Nanobody variants against ORF066

The target, ORF066: MTPEQTNALTLIYYYLRQEAADDYETYEHATIKKDGNVEMIEISREQHLEEAMKWAVQEIEKQFKLVPEPNKPTIERN

The starting nanobody, numbered sequentially along its chain: QVQLQESGGGLVQAGGSLRLSCAASGRDISSLLMAWFRQTPGKEREFVAAIQMSDGSTLYADSVKGRLTISRGNAKNTVSLQMNVLKPDDTAVYYCAAGPPGDYDSIAYWGQGTQVTVSS

Predicted complex (target, then binder):
């Protein structure tokens, strides 16, 4: 693994570990719009954790150049 | 649970300076994206600045570039906002916030806010 890949796994690990330990029921999520203003939405913990998992998958795919298609290298699930 | 507490707000003359601080408890922030936002009454909250705590890289809103500086704080588990050449338009409640590294669309942890008032 490259130093960049090792760093990415470390950041993913620490973030997800803390998210699993968190116990808020709802979260105020912010999306920054093009004009710099912020759209605020309240989401459930389930939705928040889905976003955290999506972020983590995207970071893994980016750093390891994974392709989740048949006949190509895929993310191993076993 | 993560808790974020801002401090350092107050009243300052135009052209003056303030240093805001955000202390985190309940979670280590050294690998998070940390950010400052601000809001005036009757307006939407807006992005000010962000720092990737792991490597110190930063991003600023155009309206504050060159005047405000986000940095890791001197104390453990803190982030700071140095505010220079302040303008009346900088008057707002300033919020410290946190999210996953490199992702502005998942900021989900917020402080209570600290008032900054810039008089002309």
């Amino acid at each position: 693994m490259t130093p960049e890949q090792t760093n990415a796994l470390t950041l993913i690990y620490y973030y997800l570990r803390q998210e699993a330990a968190d116990d808020y029921e709802t979260y105020e999520h912010a999306t920054i719009k093009k004009d710099g203003n912020v759209e605020m939405i309240e989401i459930s913990r389930e939705q928040h954790l889905e976003e955290a998992m999506k972020w983590a998958v995207q970071e893994i795919e980016k750093q390891f150049k994974l392709v989740p298609e048949p006949n190509k290298p895929t993310i191993e699930r076993n | 649970q993560v808790q974020l507490q801002e401090s350092g707000g107050g009243l300052v003359q135009a052209g003056g300076s303030l240093r805001l601080s955000c202390a985190a408890s309940g979670r280590d922030i050294s690998s998070l994206l940390m950010a400052w936002f601000r809001q005036t009454p009757g307006k939407e909250r807006e992005f000010v600045a962000a720092i990737q705590m792991s490597d110190g890289s930063t991003l600023y809103a155009d309206s504050v570039k060159g005047r405000l500086t986000i940095s890791r704080g001197n104390a453990k588990n803190t982030v700071s906002l140095q505010m220079n050449v302040l303008k009346p338009d900088d008057t707002a409640v300033y919020y410290c916030a946190a999210g996953p590294p490199g992702d502005y669309d998942s900021i989900a942890y917020w402080g209570q806010g600290t008032q900054v008032t810039v008089s002309s």

All structures and effects described here come from computation, not from experiment.

The first variant combines S31F in CDR1 with D103T in CDR3, and it ranks better than the start. Serine hardly reached the target's helical L11 and Y14, while phenylalanine packs against both. Position 103 lies against target W55 before and after. The added hydrophobic contact is the likelier cause, though neither replacement is tested alone. This becomes the working design.

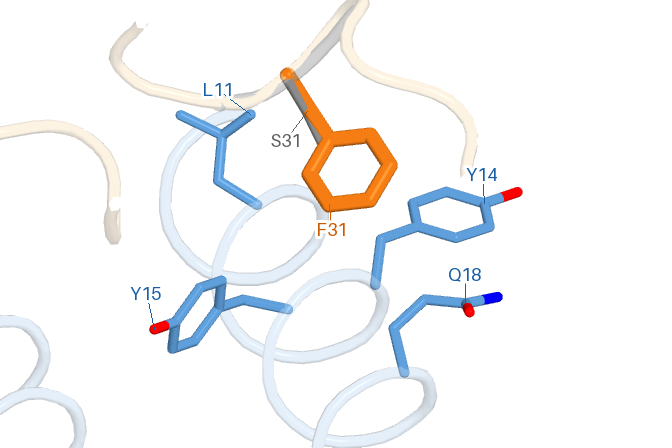
S31F beside target L11, Y14, Y15 and Q18, with the old side chain gray, the new one orange and target residues blue. Throughout, dashed lines are the polar contacts of just the one model drawn; the discussion ignores those that don't recur across predictions.

With D105F and I107L in CDR3, computed binding goes down sharply. F105 reaches target I32, but L107 keeps only isoleucine's backbone hydrogen bond to A30, losing its packing on A30 and I32. Binder S106 also loses its backbone bond to A30, so the fit along this target strand seems to suffer.

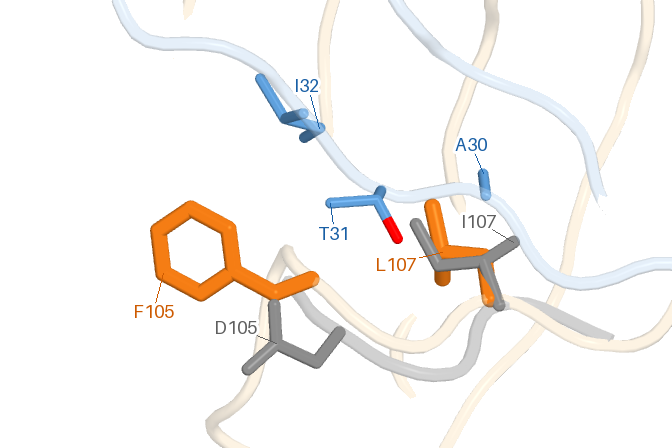
I107L and D105F with target A30, T31 and I32.

The CDR3 pair S106T and Y109R ranks far worse. T106 trades a backbone bond to target A30 for contact with H29. Y109 hydrogen-bonded to target E19, D22 and H48 and packed widely, including on Y24 and Y27. Arginine forms salt bridges with E19 and D22 but retains only the Y27 packing, suggesting that opposite charge cannot replace the ring's fit.

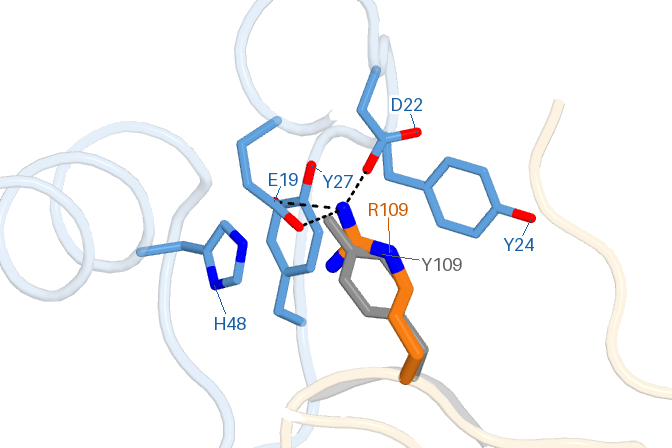
Y109R among target E19, D22, Y24, Y27 and H48.

F31W in CDR1 with I107G in CDR3 is predicted to bind much more weakly. Tryptophan adds target T10 to the L11 and Y14 contacts. Glycine, however, gives up both the packing and the backbone bond at 107, plausibly because it has no side chain and loosens the loop.

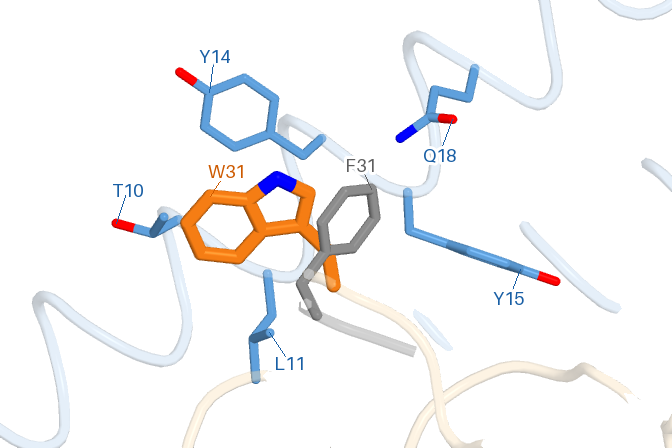
F31W near target T10, L11, Y14, Y15 and Q18.

Y104F and Y109F each remove a CDR3 hydroxyl, and the variant ranks worse. F104 still rests on target I32 but loses its backbone bond there. F109 loses the hydrogen bonds to E19, D22 and H48 and packs only on Y27. That polar site appears to want the hydroxyl as well as the ring.

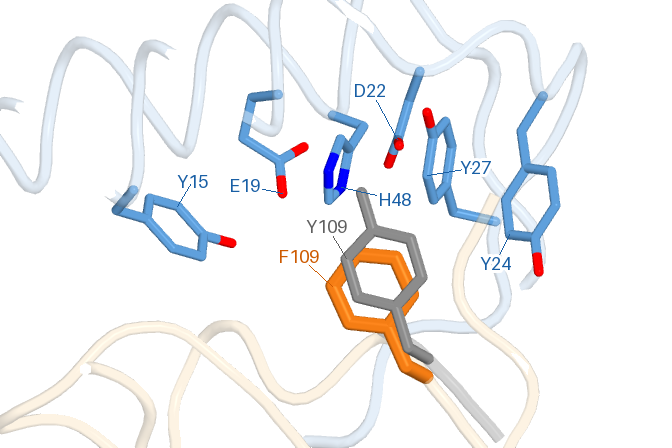
Y109F with target Y15, E19, D22, Y24, Y27 and H48.

Computed binding falls steeply for P101I and Y104R, both in CDR3, and the complex cannot be modelled reliably. P101 had nestled against target L11, Y15 and W55, with a backbone bond to W55, while Y104 held I32. Losing proline's rigidity could matter, but there are no trustworthy new contacts to check.

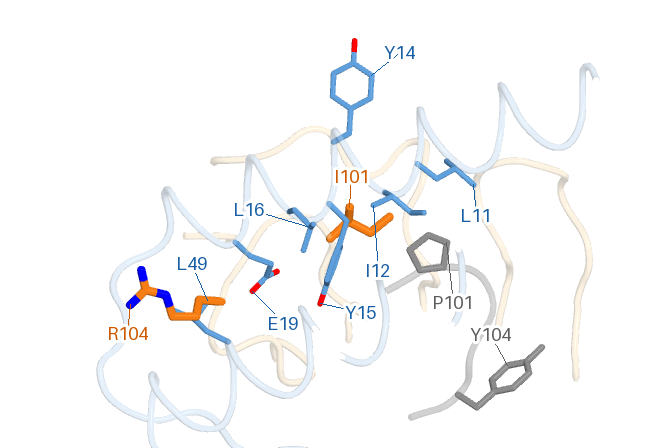
P101I and Y104R, laid onto the earlier pose, near target L11, Y14, Y15 and E19.

G99P, alone in CDR3, ranks far worse, again without a dependable binding pose. Glycine only brushed target Y15, so its value may lie in allowing a backbone shape or a tight space that proline cannot match.

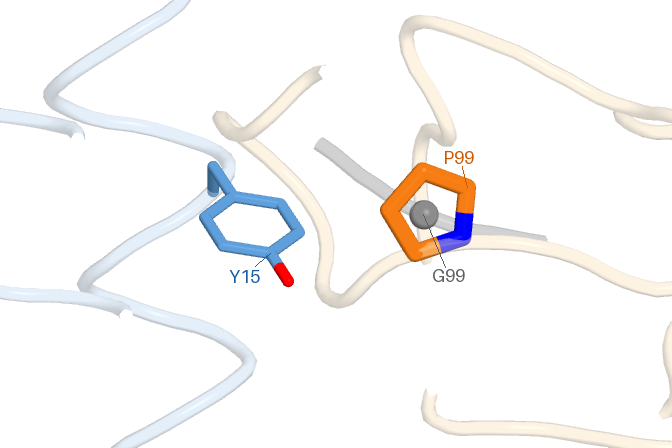
G99P, laid onto the earlier pose, beside target Y15.

For Y104L with D105W in CDR3, predicted binding is much weaker. Both new side chains lie against target I32, yet the backbone bonds from binder 104 to I32 and from S106 to A30 disappear. Hydrophobic contact apparently does not make up for poorer backbone pairing with the strand.

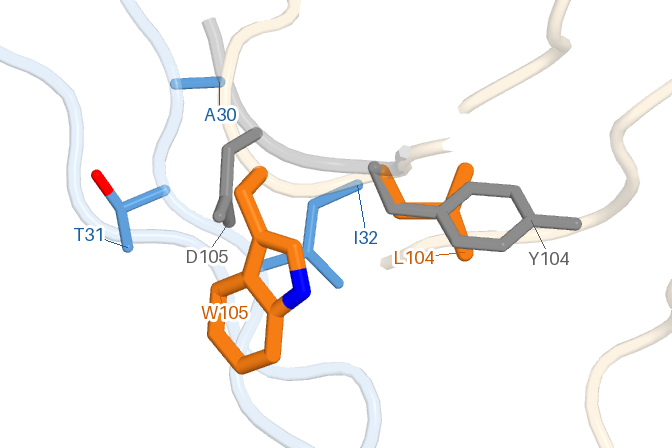
D105W and Y104L along target A30, T31 and I32.

Replacing two glycines, G26I in CDR1 and G99S in CDR3, gives a far worse ranking and no reliable pose. They had only grazed target Q18 and Y15, respectively. Position 99 may not tolerate even a small side chain, though G26I could be responsible.

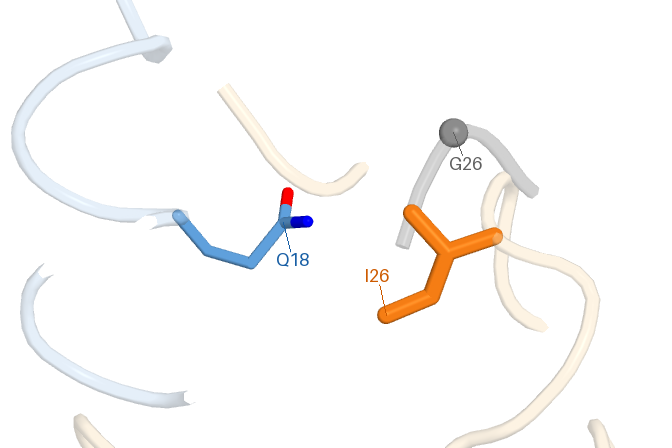
G26I, laid onto the earlier pose, beside target Q18.

L32Y in CDR1 with I107V in CDR3 is predicted to bind more tightly. Tyrosine keeps leucine's packing on target Y15 and adds a hydrogen bond to E19, suiting a helix face that is both aromatic and acidic. Valine packs less than isoleucine but preserves the backbone bond to A30. Binder D28 and D105 also gain backbone bonds to target Q18 and I32. Both replacements join the working design.

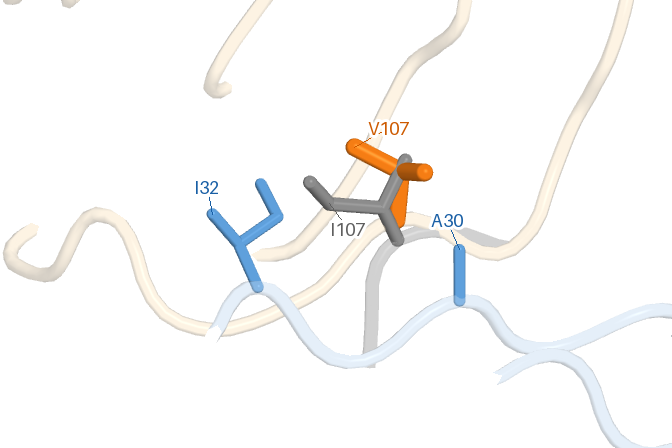
I107V next to target A30 and I32.

Y32F in CDR1 plus D105F in CDR3 sends computed binding far down, leaving the pose uncertain. Phenylalanine cannot make Y32's hydrogen bond to target E19, and D105 had been backbone-bonded to target I32. D105F was also in an earlier weak variant, so the hydroxyl alone cannot be blamed.

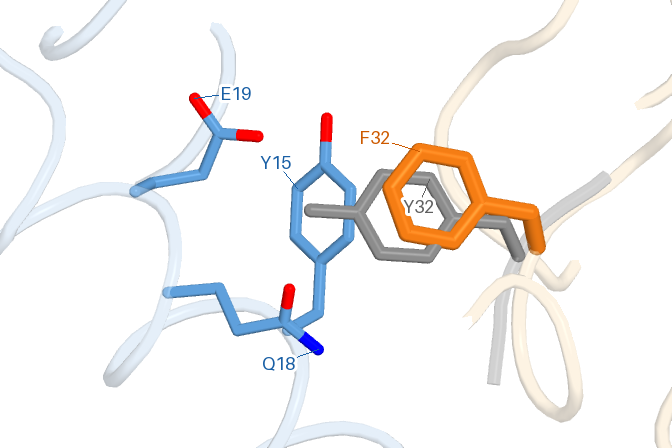
Y32F with target Y15, Q18 and E19.

The CDR3 replacements S106Y and A108S rank better and are carried forward. Tyrosine lies against target H29, whereas serine had only skimmed A30 and T31. S108 touches H29 as alanine did. Fuller coverage of the histidine may help, as may a new bond from binder R27 to the backbone of target Q18.

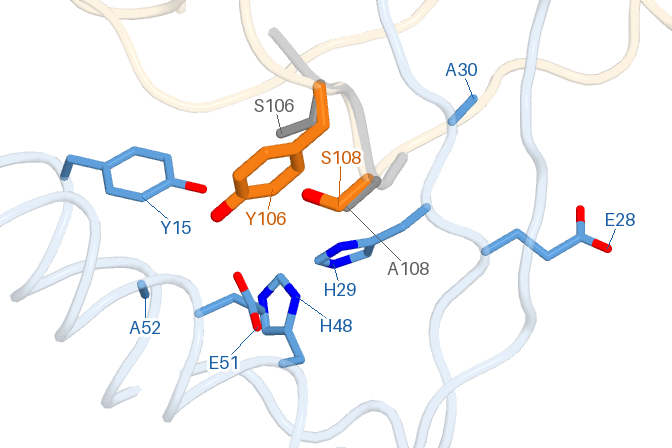
S106Y and A108S around target E28, H29, A30 and H48.

F31V in CDR1 with S108R in CDR3 ranks much worse. Valine still meets target L11 and Y14, and arginine extends beyond H29 to H48. Meanwhile, binder framework residues F37, R45 and F47 lose packing on target A30, M40 and K33. A smaller side chain at 31 or crowding at 108 could each contribute.

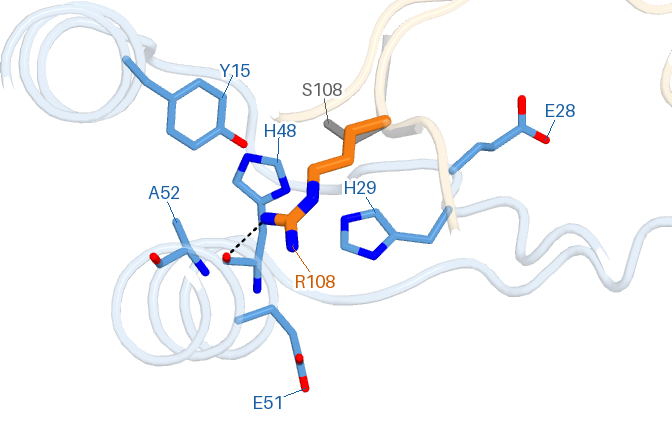
S108R near target Y15, E28, H29 and H48.

With L59A in CDR2 and D105L in CDR3, the nanobody is predicted to bind far more weakly. Alanine loses leucine's contact with target K34, and binder D62 lets go of K34 too. L105 retains the backbone bond to I32, so the clearest damage is around K34.

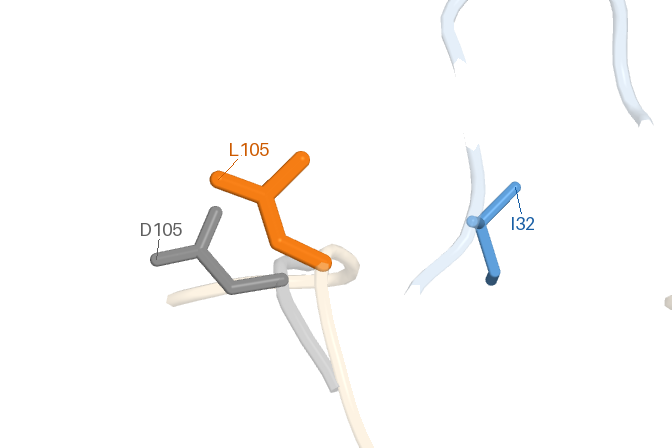
D105L beside target I32.

T103Y and Y104R in CDR3 bring computed binding down by a wide margin. Both old residues made only glancing contact. Y103 finds no stable partner, while R104 packs on target W55 and hydrogen-bonds to Q58. Binder R27, F37 and R45 lose contacts, so these local gains may come at the expense of the overall fit.

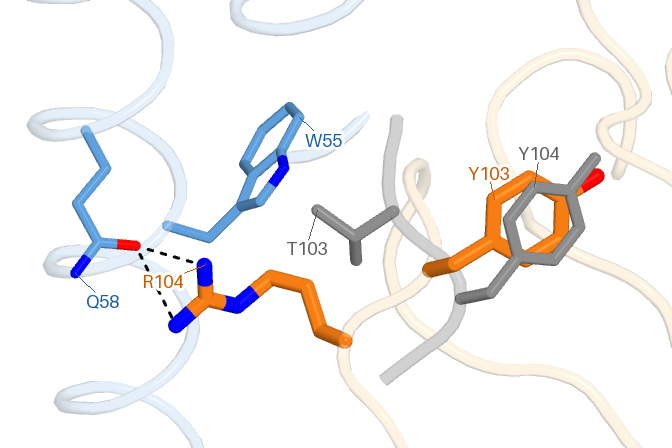
Y104R and T103Y near target W55 and Q58, with the old binder laid onto the new pose.

Y106N, alone in CDR3, ranks better and enters the working design. Asparagine packs on target H29 just as tyrosine did, so a large ring is evidently unnecessary. Elsewhere, binder R27 swaps a salt bridge from target D22 to D23 and packs on E19. The contacts do not clearly explain the gain.

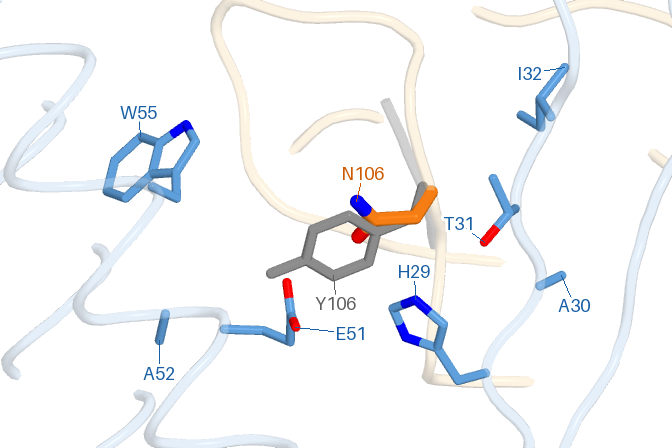
Y106N with target H29, A30, T31, I32 and W55.

Y32D in CDR1 with D105W in CDR3 is predicted to bind much more weakly. Aspartate nearly loses contact with target Y15, drops the hydrogen bond to E19 and puts a negative charge near that glutamate, which probably repels it. W105 keeps the backbone bond to I32 without adding packing.

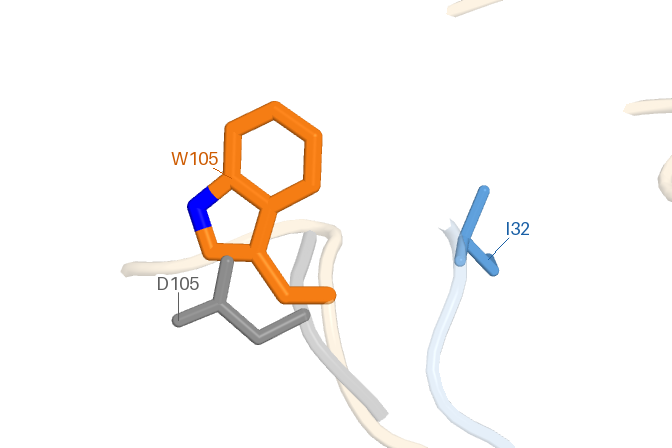
D105W beside target I32.

Y32N in CDR1 with G102L in CDR3 ranks far worse. Asparagine holds neither target Y15 nor E19. Leucine reaches L11 and E59, where glycine had only brushed E59 and K62, but the nanobody shifts on the target. Either the missing tyrosine or the added bulk could have moved it.

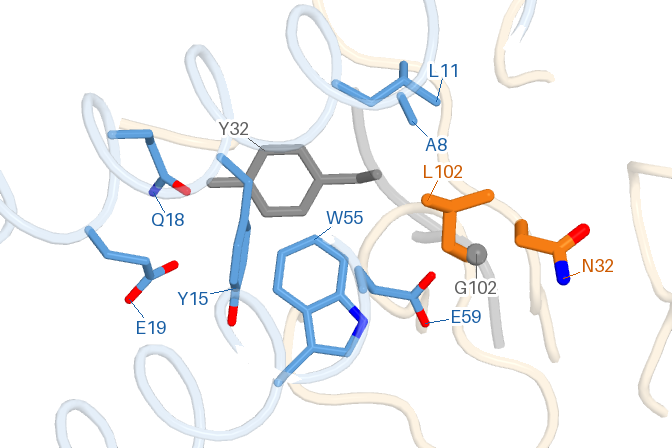
G102L and Y32N near target L11, Y15, E19, W55 and E59.

The best design overall is the working design after Y106N. It carries S31F, L32Y, D103T, S106N, I107V and A108S, ranks far better than the start and has a confidently predicted interface.

Its sequence: QVQLQESGGGLVQAGGSLRLSCAASGRDISFYLMAWFRQTPGKEREFVAAIQMSDGSTLYADSVKGRLTISRGNAKNTVSLQMNVLKPDDTAVYYCAAGPPGTYDNVSYWGQGTQVTVSS

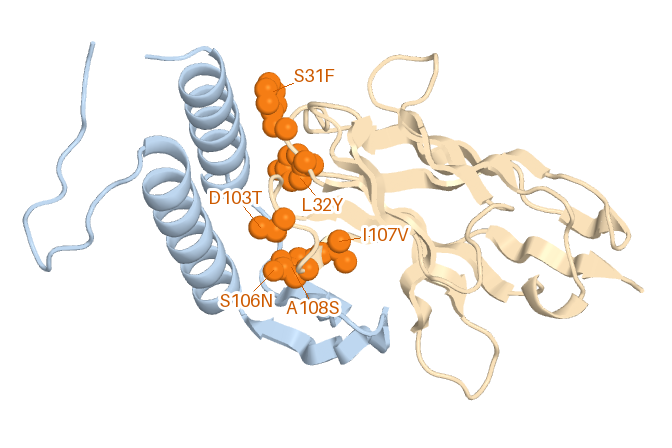
The final complex, with the target pale blue, the binder pale orange and side chains that differ from the start as orange spheres.

On the target's helices, the predictions favor rings: binder F31 against L11 and Y14, Y32 against Y15 with its hydroxyl toward E19, and P100 and P101 against Y15 and W55. Around the acidic E19 and D23, they favor binder R27 for salt bridges and Y109 for packing and hydrogen bonds, including one to H48.

Along the target's strands, they favor backbone pairing from binder D105 to I32 and from V107 to A30, with a beta-branched side chain at 107 and small polar ones at 106 and 108 beside H29. Framework F37, R45, F47 and W110 cover target A30, I32, V38 and M40.

The predictions argue against replacing G99, losing the tyrosine at binder 32 or 109, and putting bulky hydrophobic residues at 105. Most of that evidence comes from paired replacements, so individual blame is uncertain, but added side-chain contact repeatedly ranks worse when existing backbone bonds are lost with it.